The target is the tRNA threonylcarbamoyladenosine biosynthesis protein TsaE from Gammaproteobacteria: MKHEACLKNEGETIRFGMILGESLLGGGRVYIKGSLGAGKTTLCRGVLRTFGFFGAVKSPTFTLIEPYELSSGTIYHFDLYRLTDPDELEYIGLDEYFQHGNLCLVEWPEQAGQKLPAADLEIELILKEKARRIILKPKSSKGEDICNSALNSWLKNRRHSERKTFCEYEES

The starting antibody Fv, numbered sequentially along each chain, is: VH: QVQLVQSGAEVKKPGASVKVSCKAFGYTFTSYFLHWVRQAPGQGLEWVGWINPNKGKAKYAQKFQGRVTMTRDTSISTAYMELSRLRSDDTAVYYCARLKRGPGRIFLDVWGQGTMVTVSS VL: DIQMTQSPSSVSASVGDRVTIACRASQDIRRYLNWYQQRPGKAPQLLIYAASNLESGVPSRFSGSGSGTDFTLTINSLQPEDFATYYCQQSLTTQPTFGGGTKLEIK

Predicted structure:
């Protein structure tokens, strides 16, 4: 099984995020890469819906962090796009967010250099016309379990005709 | 007991400089950012800047850029704020305050007693 | 810079009254708002953080509410020690800004 899937539209990105969220109920460190508009925040919205949050989810580009302290668990959503000074991470007390049991969803993790702890799961979203190719790269044994559980659930929740991915379609 | 103790009142002439100290007690000095906040007589609170005592790096409010310098001496757990080219409207009480940080807890939790700086001709 | 506007600038009230103080931010600051109390001649003290959470040791007659741009501090059943000046402060950015203050005076 490849550690990837095709997300045909925004609705599928949200649905994949919801499925991923089921594997994240015990917490984890999920670092999400992709260009602007690749669907990183949309994926995070899906995860947050599984944790019971149905409000508006905006990327915390200017605040760096948005906390969600829900009955289902504690989630910290980071957007490091505008990070120009790593000392800002020290200002907010970065290490206290990454405690055991917390879920950390980090957009633009590359902006932090070596200030971030090791991930459990890295995700890359790649624009493909109107769709997205999502690639999951487990970085720990916990990350492997999350990745396998999410992909298995994604395939079980689809019709046979829906399992075909045009993201594997080669450019002519 | 966690506390911040500041240096005593100062009277200065316009054009002079002042250096206010803030000594930390009862906690690890380098683990918390320190803010400087001033209050002119009868007025509200105005942020001057902060220092990261671990690294010595500081940030200043735009209004004070070029006139303020924040430093520290970690061997004696003391932070300093120096304000130069003093004007009469710099007359204020100057506070140091410790930044509590972490999930949902970003606020100034411990304040010094304040240092009155009077600038008069 | 994020501007913080408090209203009213002062209020007169009696012991036992209920008082409400408003704070408005110039942009959406979500719940990143703190309230401080400053008694005459003293340094400010934290009352409320993250819009609605009481700091340890703060009496339950104090409460905070709001999100986004509009926030309220409420004091139920005023006590003599509550006559002070109150400041809101945004903690959204690493460069905090304060409201202009609300002075609560005894009637």
């Amino acid at each position: 099984m490849k550690h990837e899937a095709c997300l045909k539209n925004e609705g599928e990105t949200i649905r994949f995020g919801m499925i991923l969220g089921e594997s994240l109920l015990g917490g984890g460190r999920v670092y999400i890469k992709g260009s602007l508009g690749a669907g990183k925040t949309t994926l995070c919205r899906g995860v947050l819906r599984t944790f019971g949050f149905f409000g508006a989810v905006k990327s915390p580009t200017f605040t760096l962090i948005e906390p969600y302290e829900l009955s289902s668990g504690t989630i910290y959503h980071f957007d490091l796009y505008r990070l120009t000074d790593p000392d800002e991470l020290e200002y907010i007390g970065l290490d206290e967010y990454f405690q055991h049991g917390n879920l950390c969803l980090v957009e633009w993790p590359e902006q932090a250099g070596q200030k971030l702890p090791a991930a459990d799961l890295e995700i890359e979203l790649i624009l493909k016309e109107k769709a997205r190719r999502i690639i999951l790269k487990p970085k720990s044994s916990k990350g492997e379990d999350i990745c396998n559980s999410a992909l298995n659930s994604w395939l079980k929740n689809r019709r046979h005709s829906e399992r075909k991915t045009f993201c594997e379609y080669e450019e002519s | 007991q966690v506390q911040l103790v500041q240096s005593g009142a100062e009277v200065k002439k316009p054009g002079a400089s002042v250096k206010v100290s803030c000594k930390a007690f009862g906690y690890t000095f380098t683990s918390y950012f320190l803010h400087w906040v001033r209050q002119a007589p009868g007025q509200g609170l105005e942020w001057v800047g902060w220092i990261n005592p671990n690294k010595g790096k500081a940030k200043y409010a735009q209004k004070f850029q070029g006139r303020v310098t924040m430093t520290r001496d970690t061997s004696i757990s003391t932070a300093y704020m120096e304000l130069s080219r003093l004007r009469s409207d710099d007359t204020a009480v100057y506070y140091c305050a410790r930044l509590k940080r972490g999930p949902g807890r970003i606020f100034l939790d411990v304040w010094g007693q304040g240092t009155m700086v009077t600038v008069s001709s | 810079d994020i501007q913080m506007t408090q209203s009213p600038s002062s209020v007169s009230a009696s012991v036992g009254d209920r008082v409400t103080i408003a704070c408005r931010a110039s942009q959406d600051i979500r719940r990143y708002l703190n309230w401080y109390q400053q008694r005459p001649g003293k340094a400010p003290q934290l009352l409320i953080y993250a819009a609605s959470n009481l700091e340890s040791g703060v009496p339950s007659r104090f409460s905070g509410s709001g999100s986004g741009t509009d926030f309220t501090l409420t004091i139920n059943s005023l006590q003599p020690e509550d006559f002070a000046t109150y400041y809101c402060q945004q903690s959204l950015t690493t460069q905090p800004t304060f409201g202009g203050g609300t002075k609560l005076e005894i009637k």

All structures and outcomes here come from computation, and none is measured in the laboratory.

What does heavy H35L/R105K do, given that His35 packs against and hydrogen-bonds to target Tyr91, while Arg105 has no steady contact? Predicted affinity increases, and this mutant becomes the current lead. Heavy Leu35 only grazes Tyr91 and heavy Lys105 stays free, but heavy Lys57 gains packing on target Asp87, and light Leu92 on target Phe62. The benefit may be indirect, and neither swap can be credited alone.

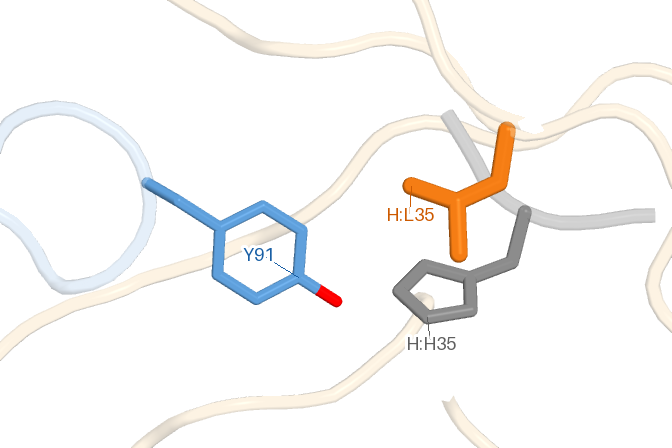
Heavy H35L beside target Tyr91, with the old side chain gray, the new one orange and the target blue. Throughout, dashed lines are the polar contacts of just the one model drawn; the description keeps to bonds found in a majority of the models.

Heavy Asn52 hydrogen-bonds to target Glu90, while heavy Arg101 bonds to that residue's backbone and lies against target Tyr91, Ile92 and Gly93. How does heavy N52R/R101L fare? It is far less likely to bind, by the model, and is dropped. No reliable pose emerges, so the loss of polar contacts around Glu90 is only a possible cause.

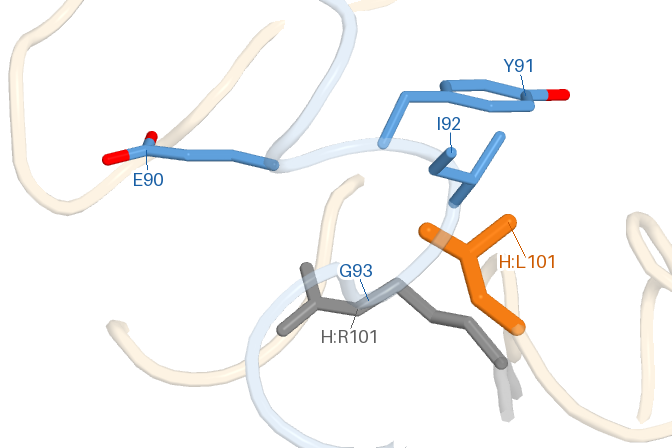
Heavy R101L laid onto the earlier design's pose, with target Glu90, Tyr91, Ile92 and Gly93.

What about heavy R101Q/G102R, which replaces the same arginine and a glycine that brushes target Ile92, Glu96 and Tyr97? The pair is expected to hurt, so the current lead stands. Heavy Gln101 keeps the arginine's contacts and adds a hydrogen bond to the target Tyr91 backbone. Heavy Arg102 merely skims Tyr97, to which heavy Gly104 gains a backbone hydrogen bond. Losing the charge at 101 or the flexibility at 102 may outweigh these additions.

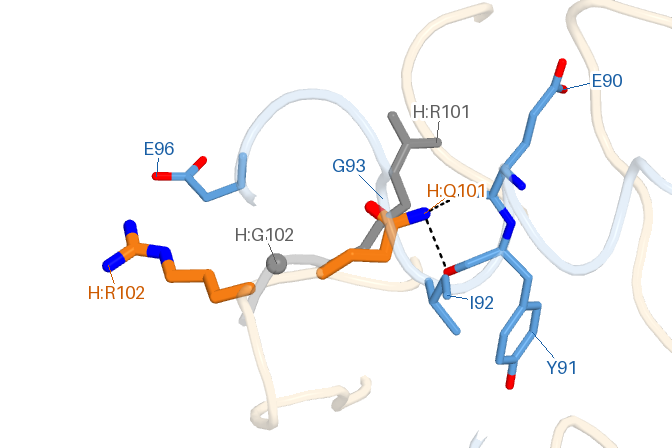
Heavy R101Q/G102R with target Glu90, Tyr91, Ile92, Gly93 and Glu96.

Light Leu92 rests on target Phe62 and Thr63, and light Thr93 just reaches target Tyr91. What follows from light L92V/T93G? The swaps are expected to enhance affinity, and both are kept. Val92 holds on to Thr63, Gly93 lightly touches target Leu64, Tyr91 and Ile92, and light Arg30 gains packing on target Pro60 and a hydrogen bond to the target Ser59 backbone. Smaller side chains may let the light chain settle closer.

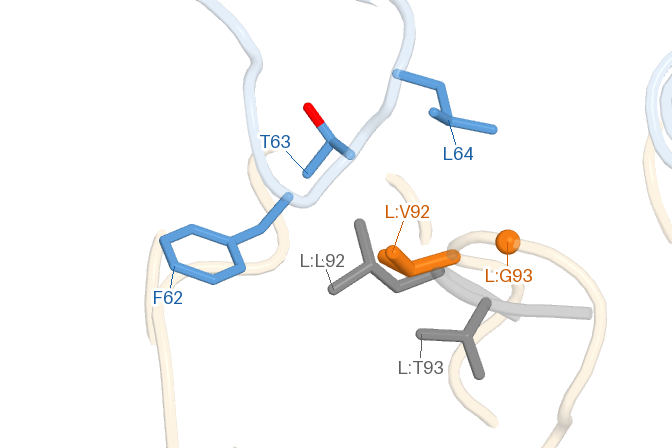
Light L92V/T93G with target Phe62, Thr63 and Leu64.

Does light G93T/T94Q help or hurt, when Gly93 makes only those faint contacts and Thr94 packs against target Glu88 and Tyr91? Predicted affinity decreases, and the mutant is set aside. Light Thr93 grazes target Phe62 and Tyr91, and light Gln94 keeps the same partners as before, so the contacts do not explain the drop.

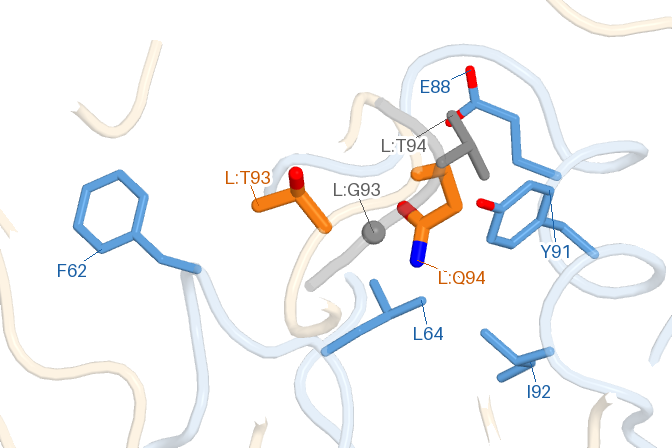
Light G93T/T94Q with target Phe62, Leu64, Glu88, Tyr91 and Ile92.

Heavy Leu35 hardly meets target Tyr91, so what happens when heavy L35H restores histidine? This swap is expected to help and joins the current lead. His35 again packs against Tyr91 and hydrogen-bonds to it, and heavy Gly102 gains a backbone hydrogen bond to target Tyr97. A polar ring probably suits tyrosine better than leucine does, which suggests that the first mutant advanced despite its leucine.

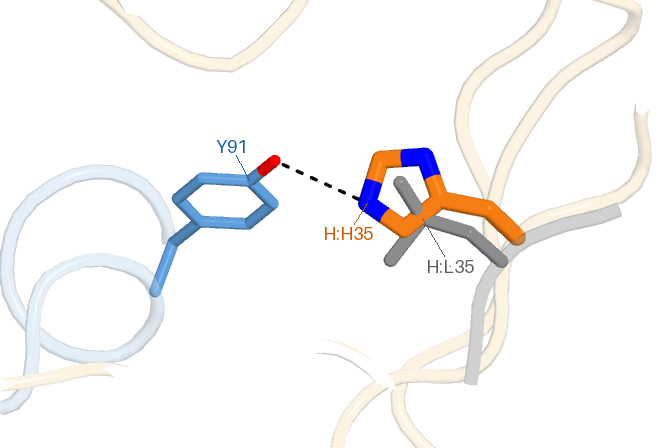
Heavy L35H beside target Tyr91.

What comes of heavy F33R with light V92L, where Phe33 lies against target Glu90 and Tyr91, and Val92 against target Thr63? By the model, binding becomes much less likely, and neither swap is kept. The antibody cannot be placed with confidence. Losing an aromatic partner for Tyr91 is a plausible cause, though the light chain swap may contribute.

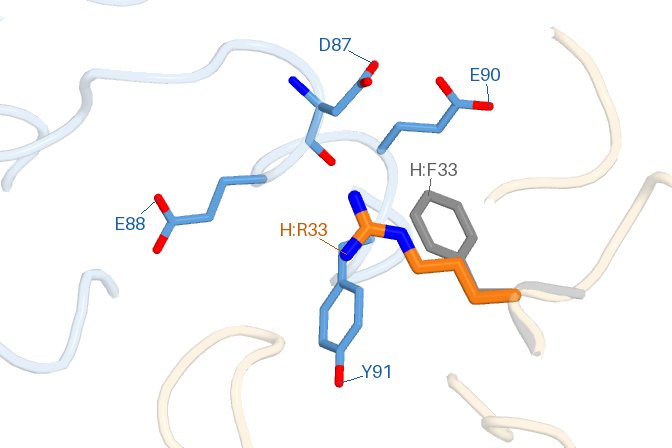
Heavy F33R laid onto the earlier design's pose, with target Asp87, Glu88, Glu90 and Tyr91.

Heavy Arg101 still bonds to the target Glu90 backbone and packs along Tyr91, Ile92 and Gly93. What does heavy R101L do alone? It is expected to reduce affinity sharply and is rejected. There is no dependable pose to inspect, but this time the swap is isolated. Leucine's branched, uncharged side chain cannot form hydrogen bonds, so it probably fits this acidic stretch poorly.

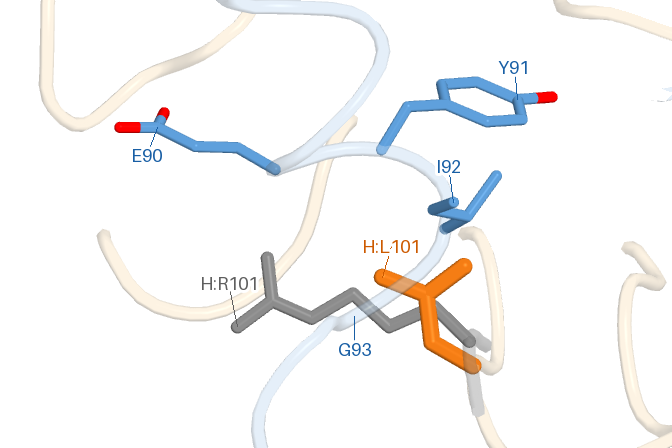
Heavy R101L with target Glu90, Tyr91, Ile92 and Gly93.

How about heavy N54P with light P96A, where Asn54 only brushes target Glu90 and Pro96 only brushes target Tyr91? This mutant is more likely to bind, by the model, and takes over as the current lead. Neither new residue makes steady contact, yet light Ile2, Gln27 and Val92 now gather on target Phe62. Adding one proline and removing another may reshape the loops, though their shares are unknown.

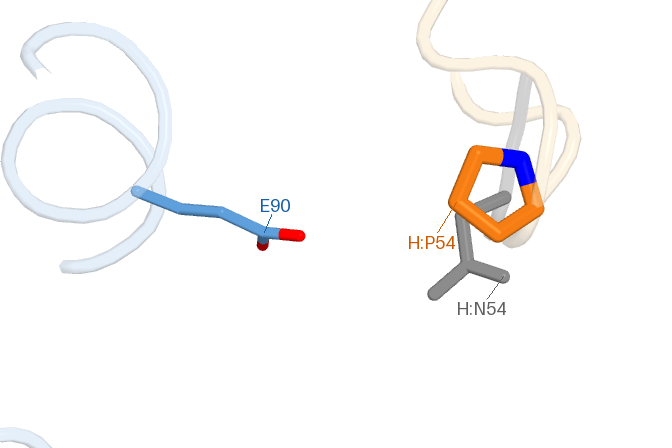
Heavy N54P near target Glu90.

Light Gly93 now skims target Arg82, Glu88 and Tyr91. What is the effect of light G93T by itself? Predicted affinity is about unchanged, and glycine stays. Thr93 makes similarly faint contacts with target Phe62, Glu88 and Tyr91. This tolerance points to glutamine as the problem in light G93T/T94Q, although the background has since changed.

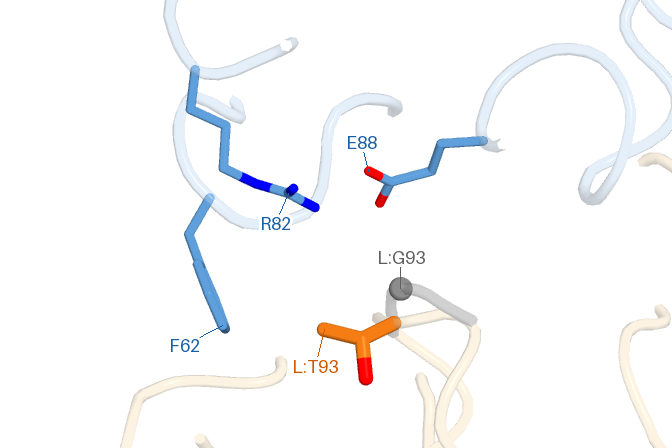
Light G93T with target Phe62, Arg82 and Glu88.

Light Asp28 grazes target Phe62 and Thr63. Light Arg30 hydrogen-bonds to the backbone of target Lys58 and Ser59, packs against Pro60, Thr63 and Glu66, and forms a salt bridge with Glu66. How does light D28E/R30W turn out? Predicted affinity decreases steeply, so the current lead remains. Glu28 has no lasting contact, and Trp30 packs only on Phe62 and Thr63. Heavy Lys55 gains packing on target Glu90, but heavy Gly102 loses its backbone bond to target Ile92. Tryptophan's bulk probably cannot replace arginine's polar network.

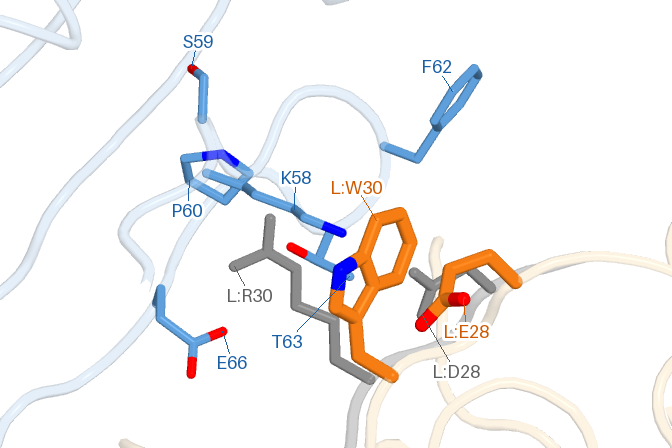
Light D28E/R30W with target Lys58, Ser59, Pro60, Phe62, Thr63 and Glu66.

Heavy Arg101 now bonds to the target Glu90 backbone and covers Ile92 and Gly93, while light Val92 sits on target Phe62 and Thr63. What does heavy R101Q with light V92L bring? It is expected to hurt badly and is discarded. Gln101 bonds to the Glu90 and Tyr91 backbones but packs only on Tyr91. Leu92 keeps valine's partners, and light Thr94 gains a backbone hydrogen bond to Tyr91. However, light Ile2 leaves Phe62 and light Arg30 stops packing on target Pro60 and Glu66, so lost packing in both chains may be responsible.

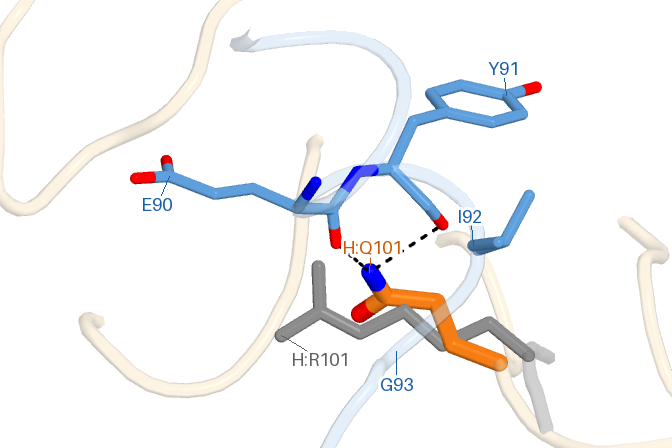
Heavy R101Q with target Glu90, Tyr91, Ile92 and Gly93.

And if heavy R101Q is paired with light A96L, at an alanine with no steady contact? This mutant is expected to reduce affinity greatly and is not kept. Light Leu96 scarcely reaches target Tyr91, while heavy Gln101 again bonds to the target backbone but gives up Ile92 and Gly93. An extra hydrogen bond seems a poor trade for arginine's reach and charge, though glutamine is not tested alone.

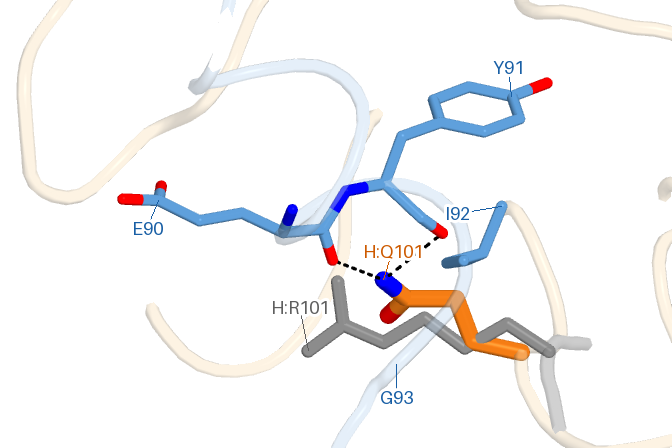
Heavy R101Q beside target Glu90, Tyr91, Ile92 and Gly93.

What of light S52D/G93T, where Ser52 has no steady contact and Gly93 skims target Arg82, Glu88 and Tyr91? By the model it is about as likely to bind, and the current lead is retained. Light Asp52 finds no partner and light Thr93 only brushes target Phe62, Glu88 and Tyr91, so both positions appear peripheral.

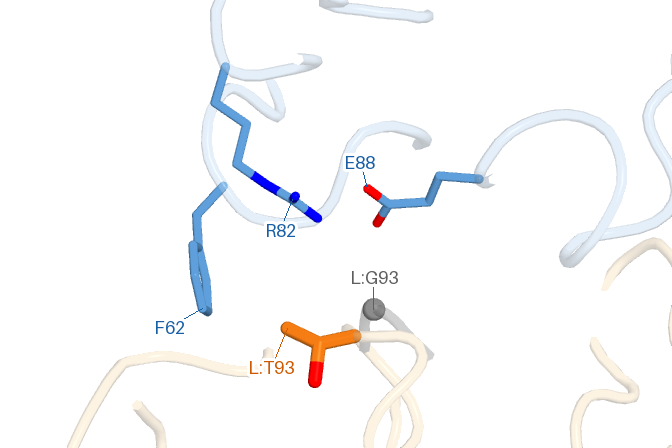
Light G93T near target Phe62, Arg82 and Glu88.

The best design overall carries heavy N54P/R105K and light L92V/T93G/P96A, with a confidently modelled interface and far higher predicted affinity than the start: VH: QVQLVQSGAEVKKPGASVKVSCKAFGYTFTSYFLHWVRQAPGQGLEWVGWINPPKGKAKYAQKFQGRVTMTRDTSISTAYMELSRLRSDDTAVYYCARLKRGPGKIFLDVWGQGTMVTVSS VL: DIQMTQSPSSVSASVGDRVTIACRASQDIRRYLNWYQQRPGKAPQLLIYAASNLESGVPSRFSGSGSGTDFTLTINSLQPEDFATYYCQQSVGTQATFGGGTKLEIK

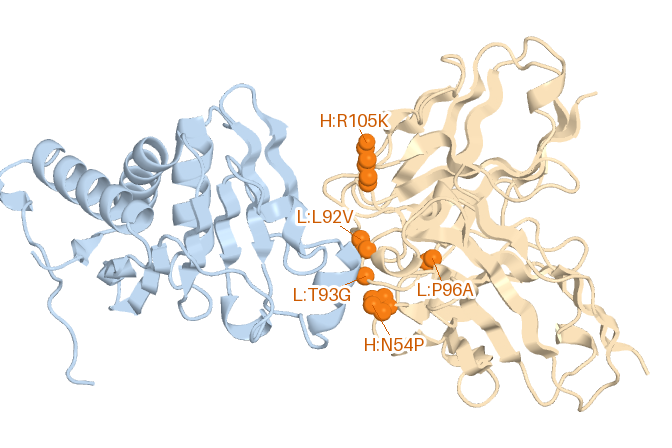
The final complex, with the target pale blue, the binder pale orange and side chains that differ from the start as orange spheres.

The predictions favor a binder that surrounds target Tyr91 with aromatic heavy Phe33, hydrogen-bonding heavy His35, nonpolar heavy Leu99 and compact light Thr94. The acidic patch of target Asp85, Asp87 and Glu90 is met by heavy Lys55, Lys57 and Asn52. Long, positive side chains are preferred at heavy 101, along target Glu90 to Gly93, and at light 30, between the target backbone and Glu66. Target Phe62 takes packing from light Ile2, Gln27 and a modestly sized Val92, while light 93 accepts glycine or threonine. The predictions most clearly disfavor leucine at heavy 101 or 35. Paired swaps also caution against glutamine at heavy 101 or light 94, arginine at heavy 33, and tryptophan at light 30.